The starting design is a nanobody modelled against a MaoC family dehydratase from Pseudomonadota, with all three of its CDR loops on the target.

Target sequence: MPHAKSGNFCAFTFDNAREFVGREIGVTAWHRVTQDQVDRFADVTRDHDWMHVDPERARRELPYGGTISFGFYTLSLLTAFSHEVGLWPDGAGYGLNYGLNRVRWMAPVPVGSRIRGRFVLEAFDPHPSGGYLSTTRATVEIEGEEKPAMVAEWLGLFMRGADAA

Starting nanobody: QVQLVESGGALVQPGGSLRLSCAASGFTLISYATRWYRQAPGKEREWVAGMKGREGETSYEDSVKGRFTISRDDARNTVYLQMNSLKPEDTAVYYCNVNIGRSYWGQGTQVTVSS

Numbering runs sequentially along each chain, with no antibody scheme. The binder's Ser31, Ala33 and Gly53 form backbone hydrogen bonds with a target helix at His83 and Glu84. CDR3 follows the target from Trp88 to Gly95, while the binder's Arg35, Tyr37 and Asn99 gather around target Asp90. All structures and changes in binding here come from computation, and none from measurement.

What happens when R35E, M51S, E57D and S59T are made together? Arg35 in CDR1 forms a salt bridge with target Asp90 and hydrogen bonds to the backbone of Cys10 and Gly86. The other three, in CDR2, only graze the target's Gly7 to Cys10 loop. The variant scores far below the start and has no reliable pose. Reversing the charge beside Asp90 is a plausible cause, though this trial does not isolate it.

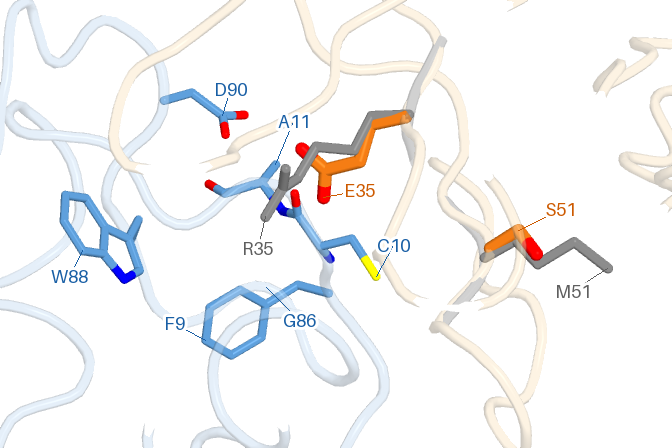
R35E and M51S are laid onto the earlier pose, with old side chains gray, new ones orange and target residues, including Cys10 and Asp90, blue. Each close-up shows one of several predicted models, with close polar atoms joined by dashes; a bond that most other predictions lack is treated as absent in the text.

How does N97D fare, given that Asn97 in CDR3 just brushes target Asp90? It is predicted to impair binding. The new carboxylate lies near that of Asp90, and binder Asn99 loses its hydrogen bonds to target Trp88 and Asp90, suggesting that repulsion unsettles this patch.

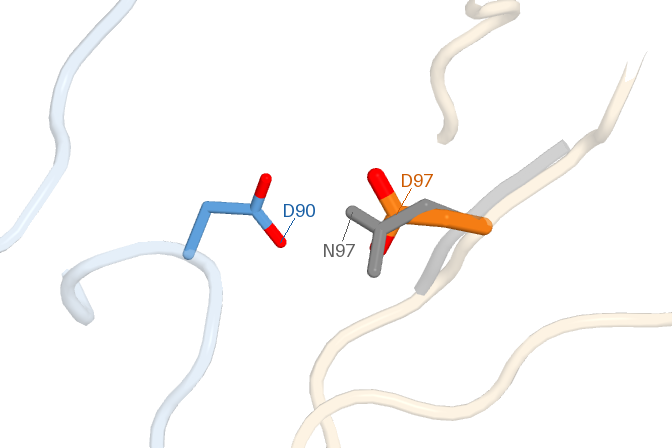
N97D is shown beside target Asp90.

What about S31V, Y32W, G101M and S103G? In CDR1, Ser31 bonds to the backbone of target Glu84 and Tyr32 rests on His83. In CDR3, Gly101 bonds to the target backbone at Gly95, and Ser103 at Gly91 and Ala92. The set is predicted to be strongly deleterious. With no dependable pose, the loss cannot be traced to one substitution.

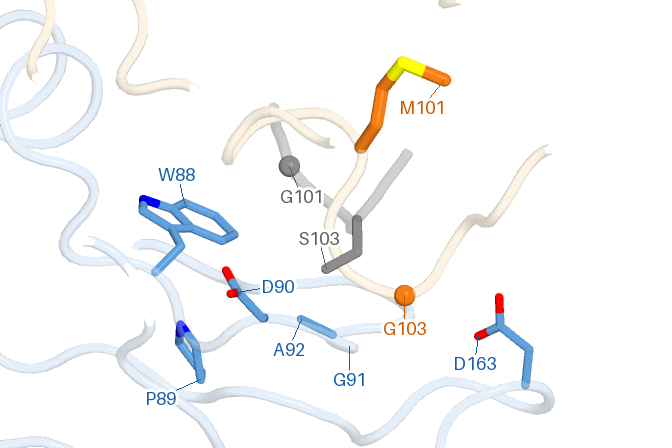
S103G and G101M are laid onto the earlier pose near target Trp88 to Ala92.

How does the design respond to Y32E, S59A, R102Q and S103Y? Tyr32 lies against target His83, Ser59 skims the loop around Phe9, Arg102 leans on Gly93, and Ser103 bonds to Gly91 and Ala92. This variant also scores far below the start, and its placement is uncertain. Losing a ring at the helix or crowding CDR3 could contribute.

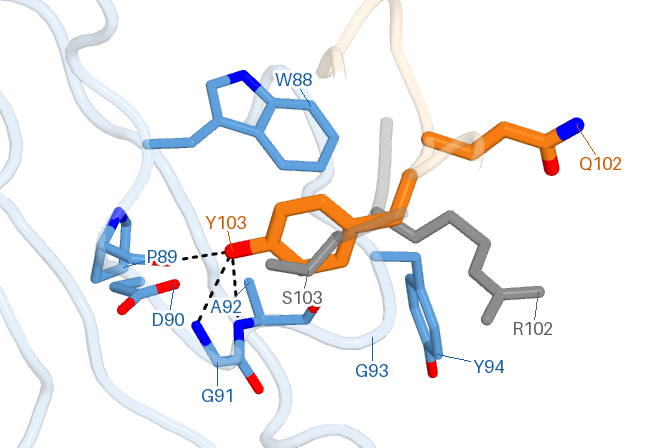
S103Y and R102Q appear with target Trp88 to Tyr94.

What does G53M do in CDR2, where Gly53 shares a backbone hydrogen bond with target Glu84? It is predicted to impair binding severely, leaving no trustworthy pose. Glycine probably allows a close approach to the helix, or a backbone shape, that methionine cannot match.

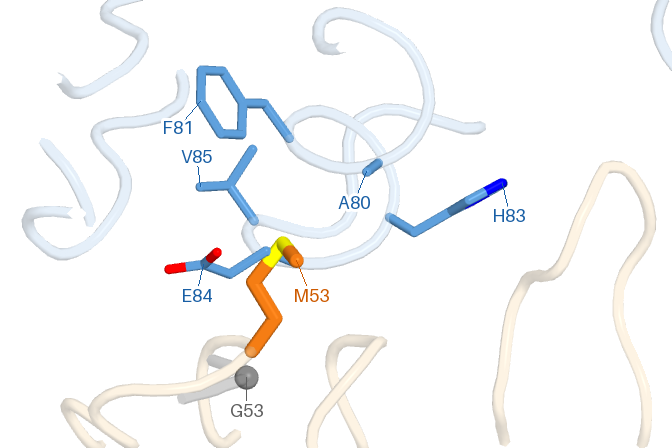
G53M is laid onto the earlier pose near target His83, Glu84 and Val85.

What follows from I100A, at a CDR3 residue with no consistent target contact? It scores above the start and becomes the running best. Ala100 lightly touches target His83, while binder Arg102 leaves target Gly93. A smaller side chain may help the loop settle, but these contacts hardly explain the gain.

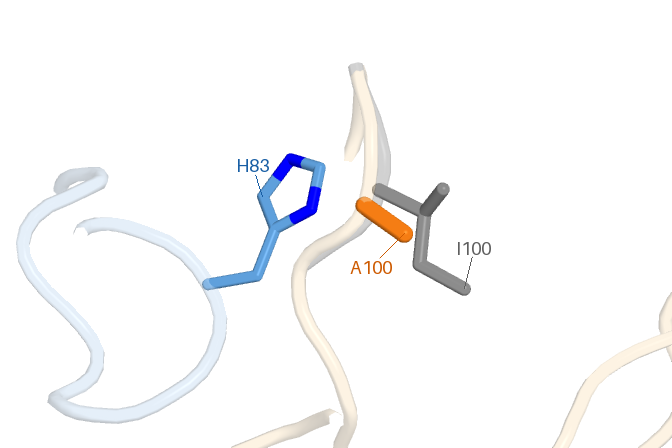
I100A is drawn with target His83.

How does Y32W fare alone, enlarging the ring that rests on target His83? It scores below the running best. Tryptophan still meets His83 and binder Arg45 reaches target Asp163, but binder Arg35 loses its Asp90 salt bridge and its bond to Cys10. The bulkier ring may shift how the nanobody sits.

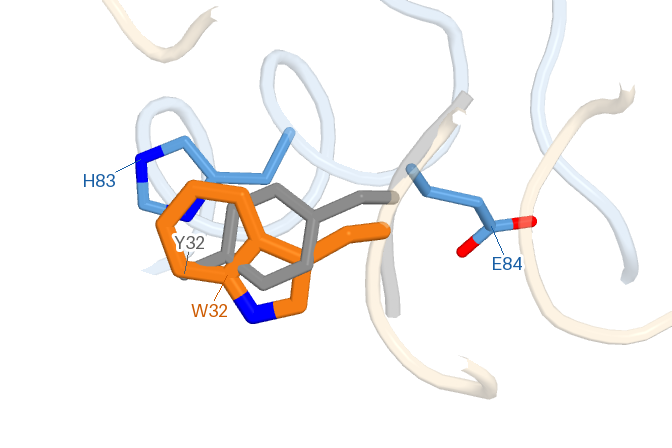
Y32W is shown with target His83 and Glu84.

What comes of E55R, a charge reversal at a CDR2 residue lying against target Ala29? It is predicted to be neutral and is not kept. Arg55 contacts target Thr28 and Ala29 and bonds to the Val27 backbone. However, binder Lys52 loses its own bond to Val27, and binder Asn99 its bond to Asp90, so gains and losses may cancel.

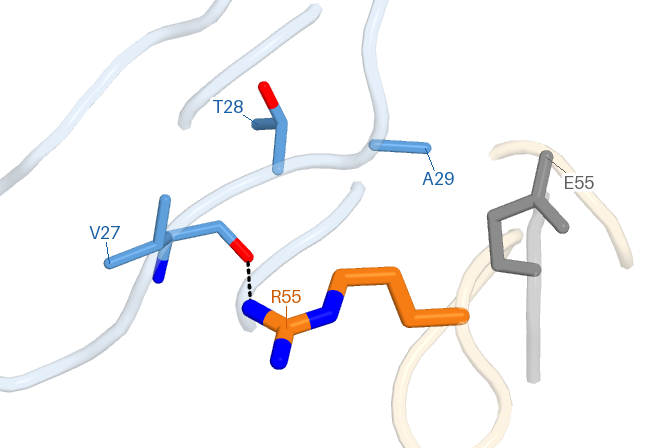
E55R appears beside target Val27, Thr28 and Ala29.

Where do Y32L, E57Y, A100V and S103D lead? Tyr32 and, faintly, Ala100 touch target His83, Glu57 grazes Asn8 and Phe9, and Ser103 bonds to Gly91 and Ala92. The combination scores far below the running best. No reliable pose emerges to show why.

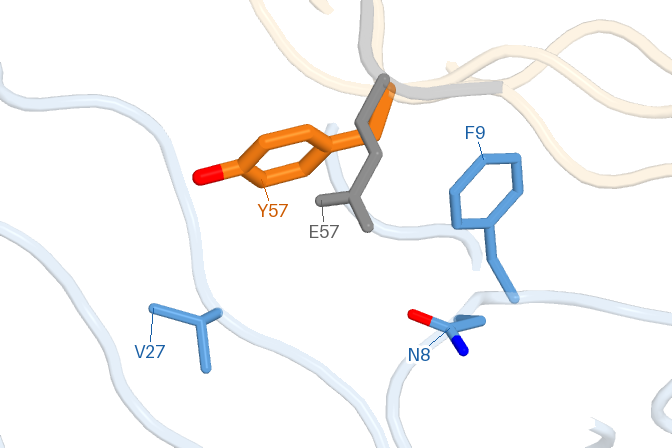
E57Y is laid onto the earlier pose near target Asn8, Phe9 and Val27.

What is the effect of T58L, at a CDR2 position without a steady partner? It scores about level with the running best and is set aside. Leu58 only brushes target Asn8, probably burying too little surface to matter. Binder Lys52 and Glu55 lose their contacts with target Val27 and Ala29 at no evident cost.

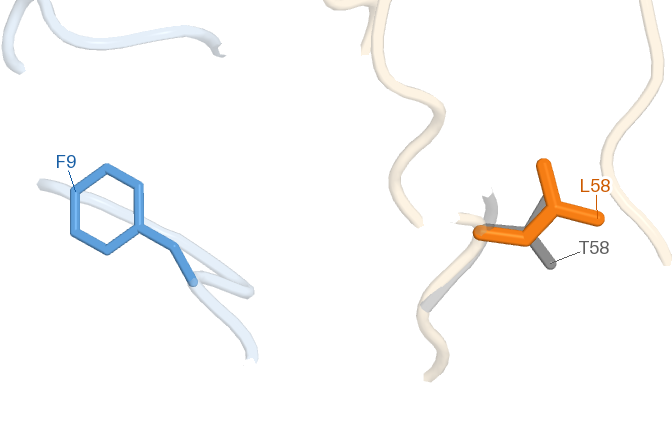
T58L is drawn with target Phe9.

What if R35T, N99Y, A100Y and S103V come together? Arg35 and Asn99 both engage target Asp90, Asn99 also bonds to the Trp88 backbone, Ala100 skims His83, and Ser103 holds Gly91 and Ala92. The predicted effect is strongly deleterious, with no convincing pose. Removing polar partners while adding two large rings may be more than this surface accommodates.

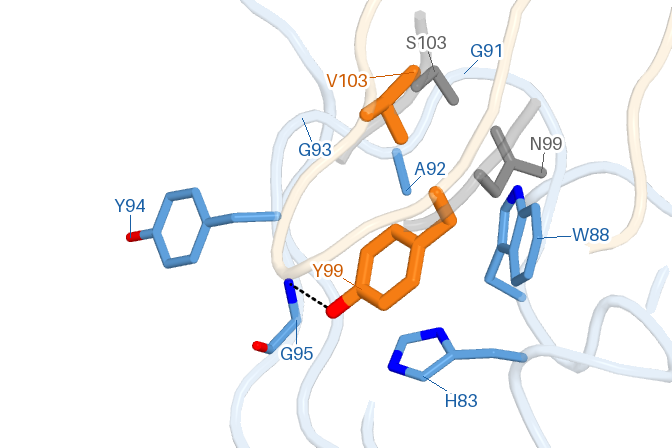
N99Y and S103V appear with target His83, Trp88 and Gly91 to Gly95.

How do S31F and K52R compare with the running best? Ser31 bonds through its backbone to target Glu84, while Lys52 in CDR2 rests on Val85 and bonds to the Val27 backbone. The pair is predicted to improve binding and is carried forward with I100A. Phe31 keeps the backbone bond. Arg52 lies against target Phe9 and Val85 and bonds to the Val85 backbone, and the binder's Ala33, Arg35 and Glu57 also gain contacts with Phe9. Arginine's flat guanidinium group can both lie against a ring and donate hydrogen bonds, which may explain the gain, although neither substitution is tested alone.

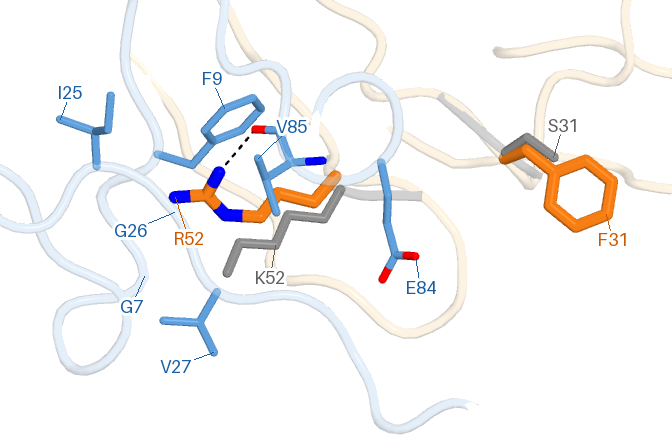
K52R and S31F are shown with target Phe9, Val27, Glu84 and Val85.

What do I30N and R54Y bring? Ile30 in CDR1 has no lasting contact, whereas Arg54 in CDR2 lies against target His31 and Glu84 and hydrogen bonds to the histidine. The pair is predicted to be neutral, so the running best stands. Asn30 finds no partner, and Tyr54 covers the same target residues without the hydrogen bond, suggesting that packing suffices there. Elsewhere, binder Arg35 loses its salt bridge and Ser103 gains a backbone bond to target Gly93.

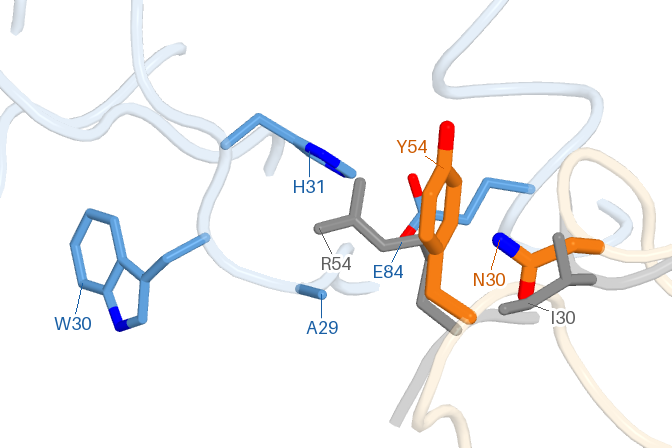
R54Y and I30N appear near target His31 and Glu84.

What happens with R52Q and S103Q, when Arg52 engages target Phe9 and Val85, and Ser103 bonds to Gly91 and Ala92? The variant scores far below the running best. Gln52 retains only the packing against Val85, Gln103 bonds only to Ala92, and binder Arg35 parts from target Phe9 and Asp90. Thinner contact in both loops is a likely reason, with the share of each unknown.

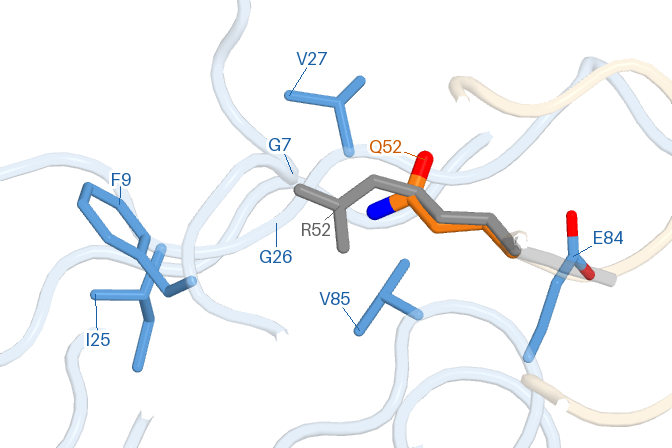
R52Q is drawn with target Phe9, Ile25 and Val85.

How about A33V and E57S? Ala33 touches target Phe9 and bonds to the His83 backbone, while Glu57 now bonds to the backbone of Asn8 and Phe9. Together they are predicted to impair binding greatly. Val33 exchanges its contacts for one with target Gly86, and Ser57 has no steady partner. Branched valine may push CDR1 off the helix, serine may be too short to reach the loop, or both.

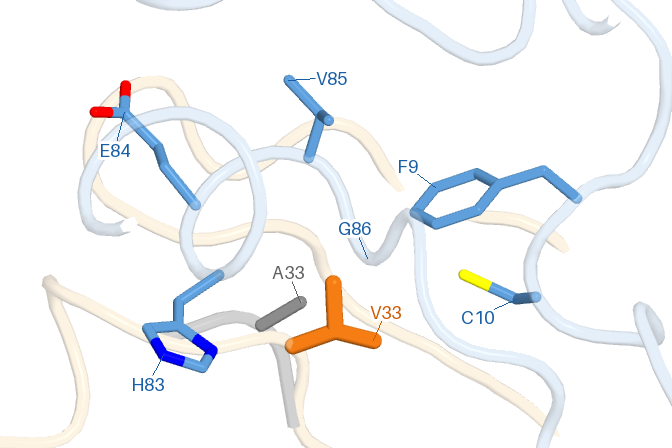
A33V is shown among target Phe9, His83 and Gly86.

What results when I30N and R54Y return alongside F31Y and R102M? Ile30 has no steady contact, Arg54 meets target His31 and Glu84, Phe31 bonds to the Glu84 backbone, and Arg102 now rests on Tyr94. The set is predicted to be beneficial, and all four enter the running best. Tyr31 keeps the backbone bond, Tyr54 and Met102 keep their packing partners, and Asn30 stays free. Binder Asn99 gains a hydrogen bond to target Trp88 and binder Trp47 meets target Asn8, although the Arg35 salt bridge is lost. Since I30N and R54Y are neutral as a pair, the gain probably involves F31Y, R102M or both. Methionine could offer the Tyr94 ring a suitable nonpolar surface.

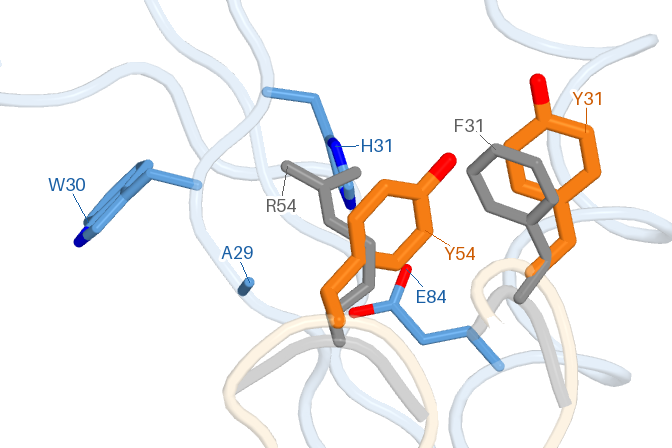
R54Y and F31Y appear with target Ala29, Trp30, His31 and Glu84.

What does G101I do where Gly101 shares a backbone hydrogen bond with target Gly95? It scores below the running best. Ile101 presses against Gly95 without that bond, and binder Ser103 loses contact with target Trp88. The branched side chain probably holds the two backbones apart.

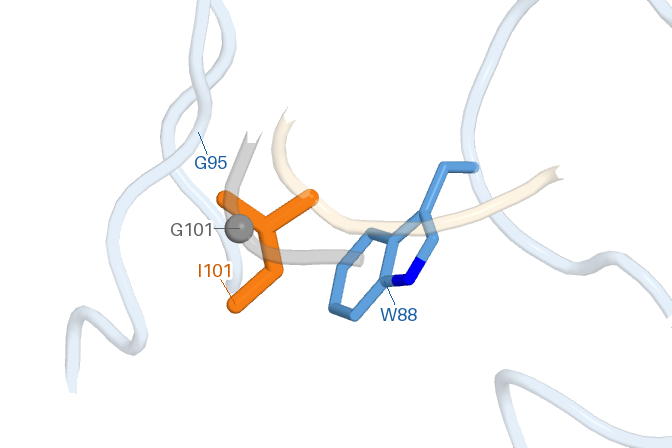
G101I is drawn with target Trp88 and Gly95.

The best design overall carries I30N, S31Y, K52R, R54Y, I100A and R102M. It scores far above the start, and its interface is predicted with confidence.

Final nanobody: QVQLVESGGALVQPGGSLRLSCAASGFTLNYYATRWYRQAPGKEREWVAGMRGYEGETSYEDSVKGRFTISRDDARNTVYLQMNSLKPEDTAVYYCNVNAGMSYWGQGTQVTVSS

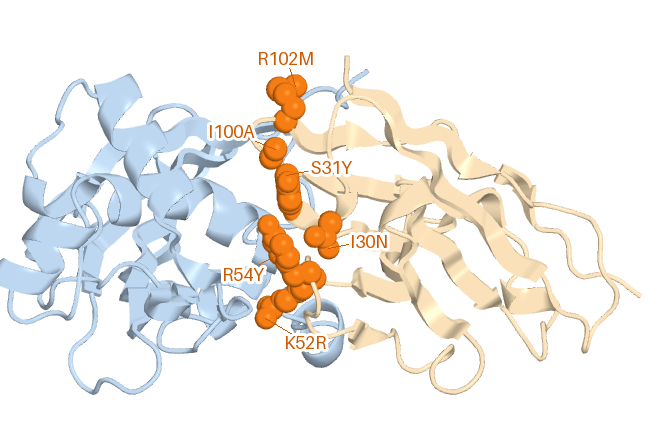
The whole final complex shows the target in pale blue and the binder in pale orange, with side chains that differ from the start as orange spheres.

Against this target, the predictions favor a binder whose backbone can come close: positions 31, 33 and 53 bond to the target helix at His83 and Glu84, and positions 101 and 103 to the strand at Gly95 and Gly93. Small residues suit that approach, with glycine at 53 and 101, alanine at 100 and, on less direct evidence, alanine at 33 and serine at 103. Larger binder side chains do the packing: Tyr32 on target His83, Arg52 on Phe9 and Val85, tyrosine or arginine at 54 on His31, and Met102 on Tyr94. The binder's polar Arg35, Tyr37 and Asn99 supply hydrogen bonds to the target's Gly86 to Asp90 loop, where a salt bridge appears dispensable. The predictions disfavor a negative charge near target Asp90, tryptophan at binder position 32, and bulk in place of either interface glycine.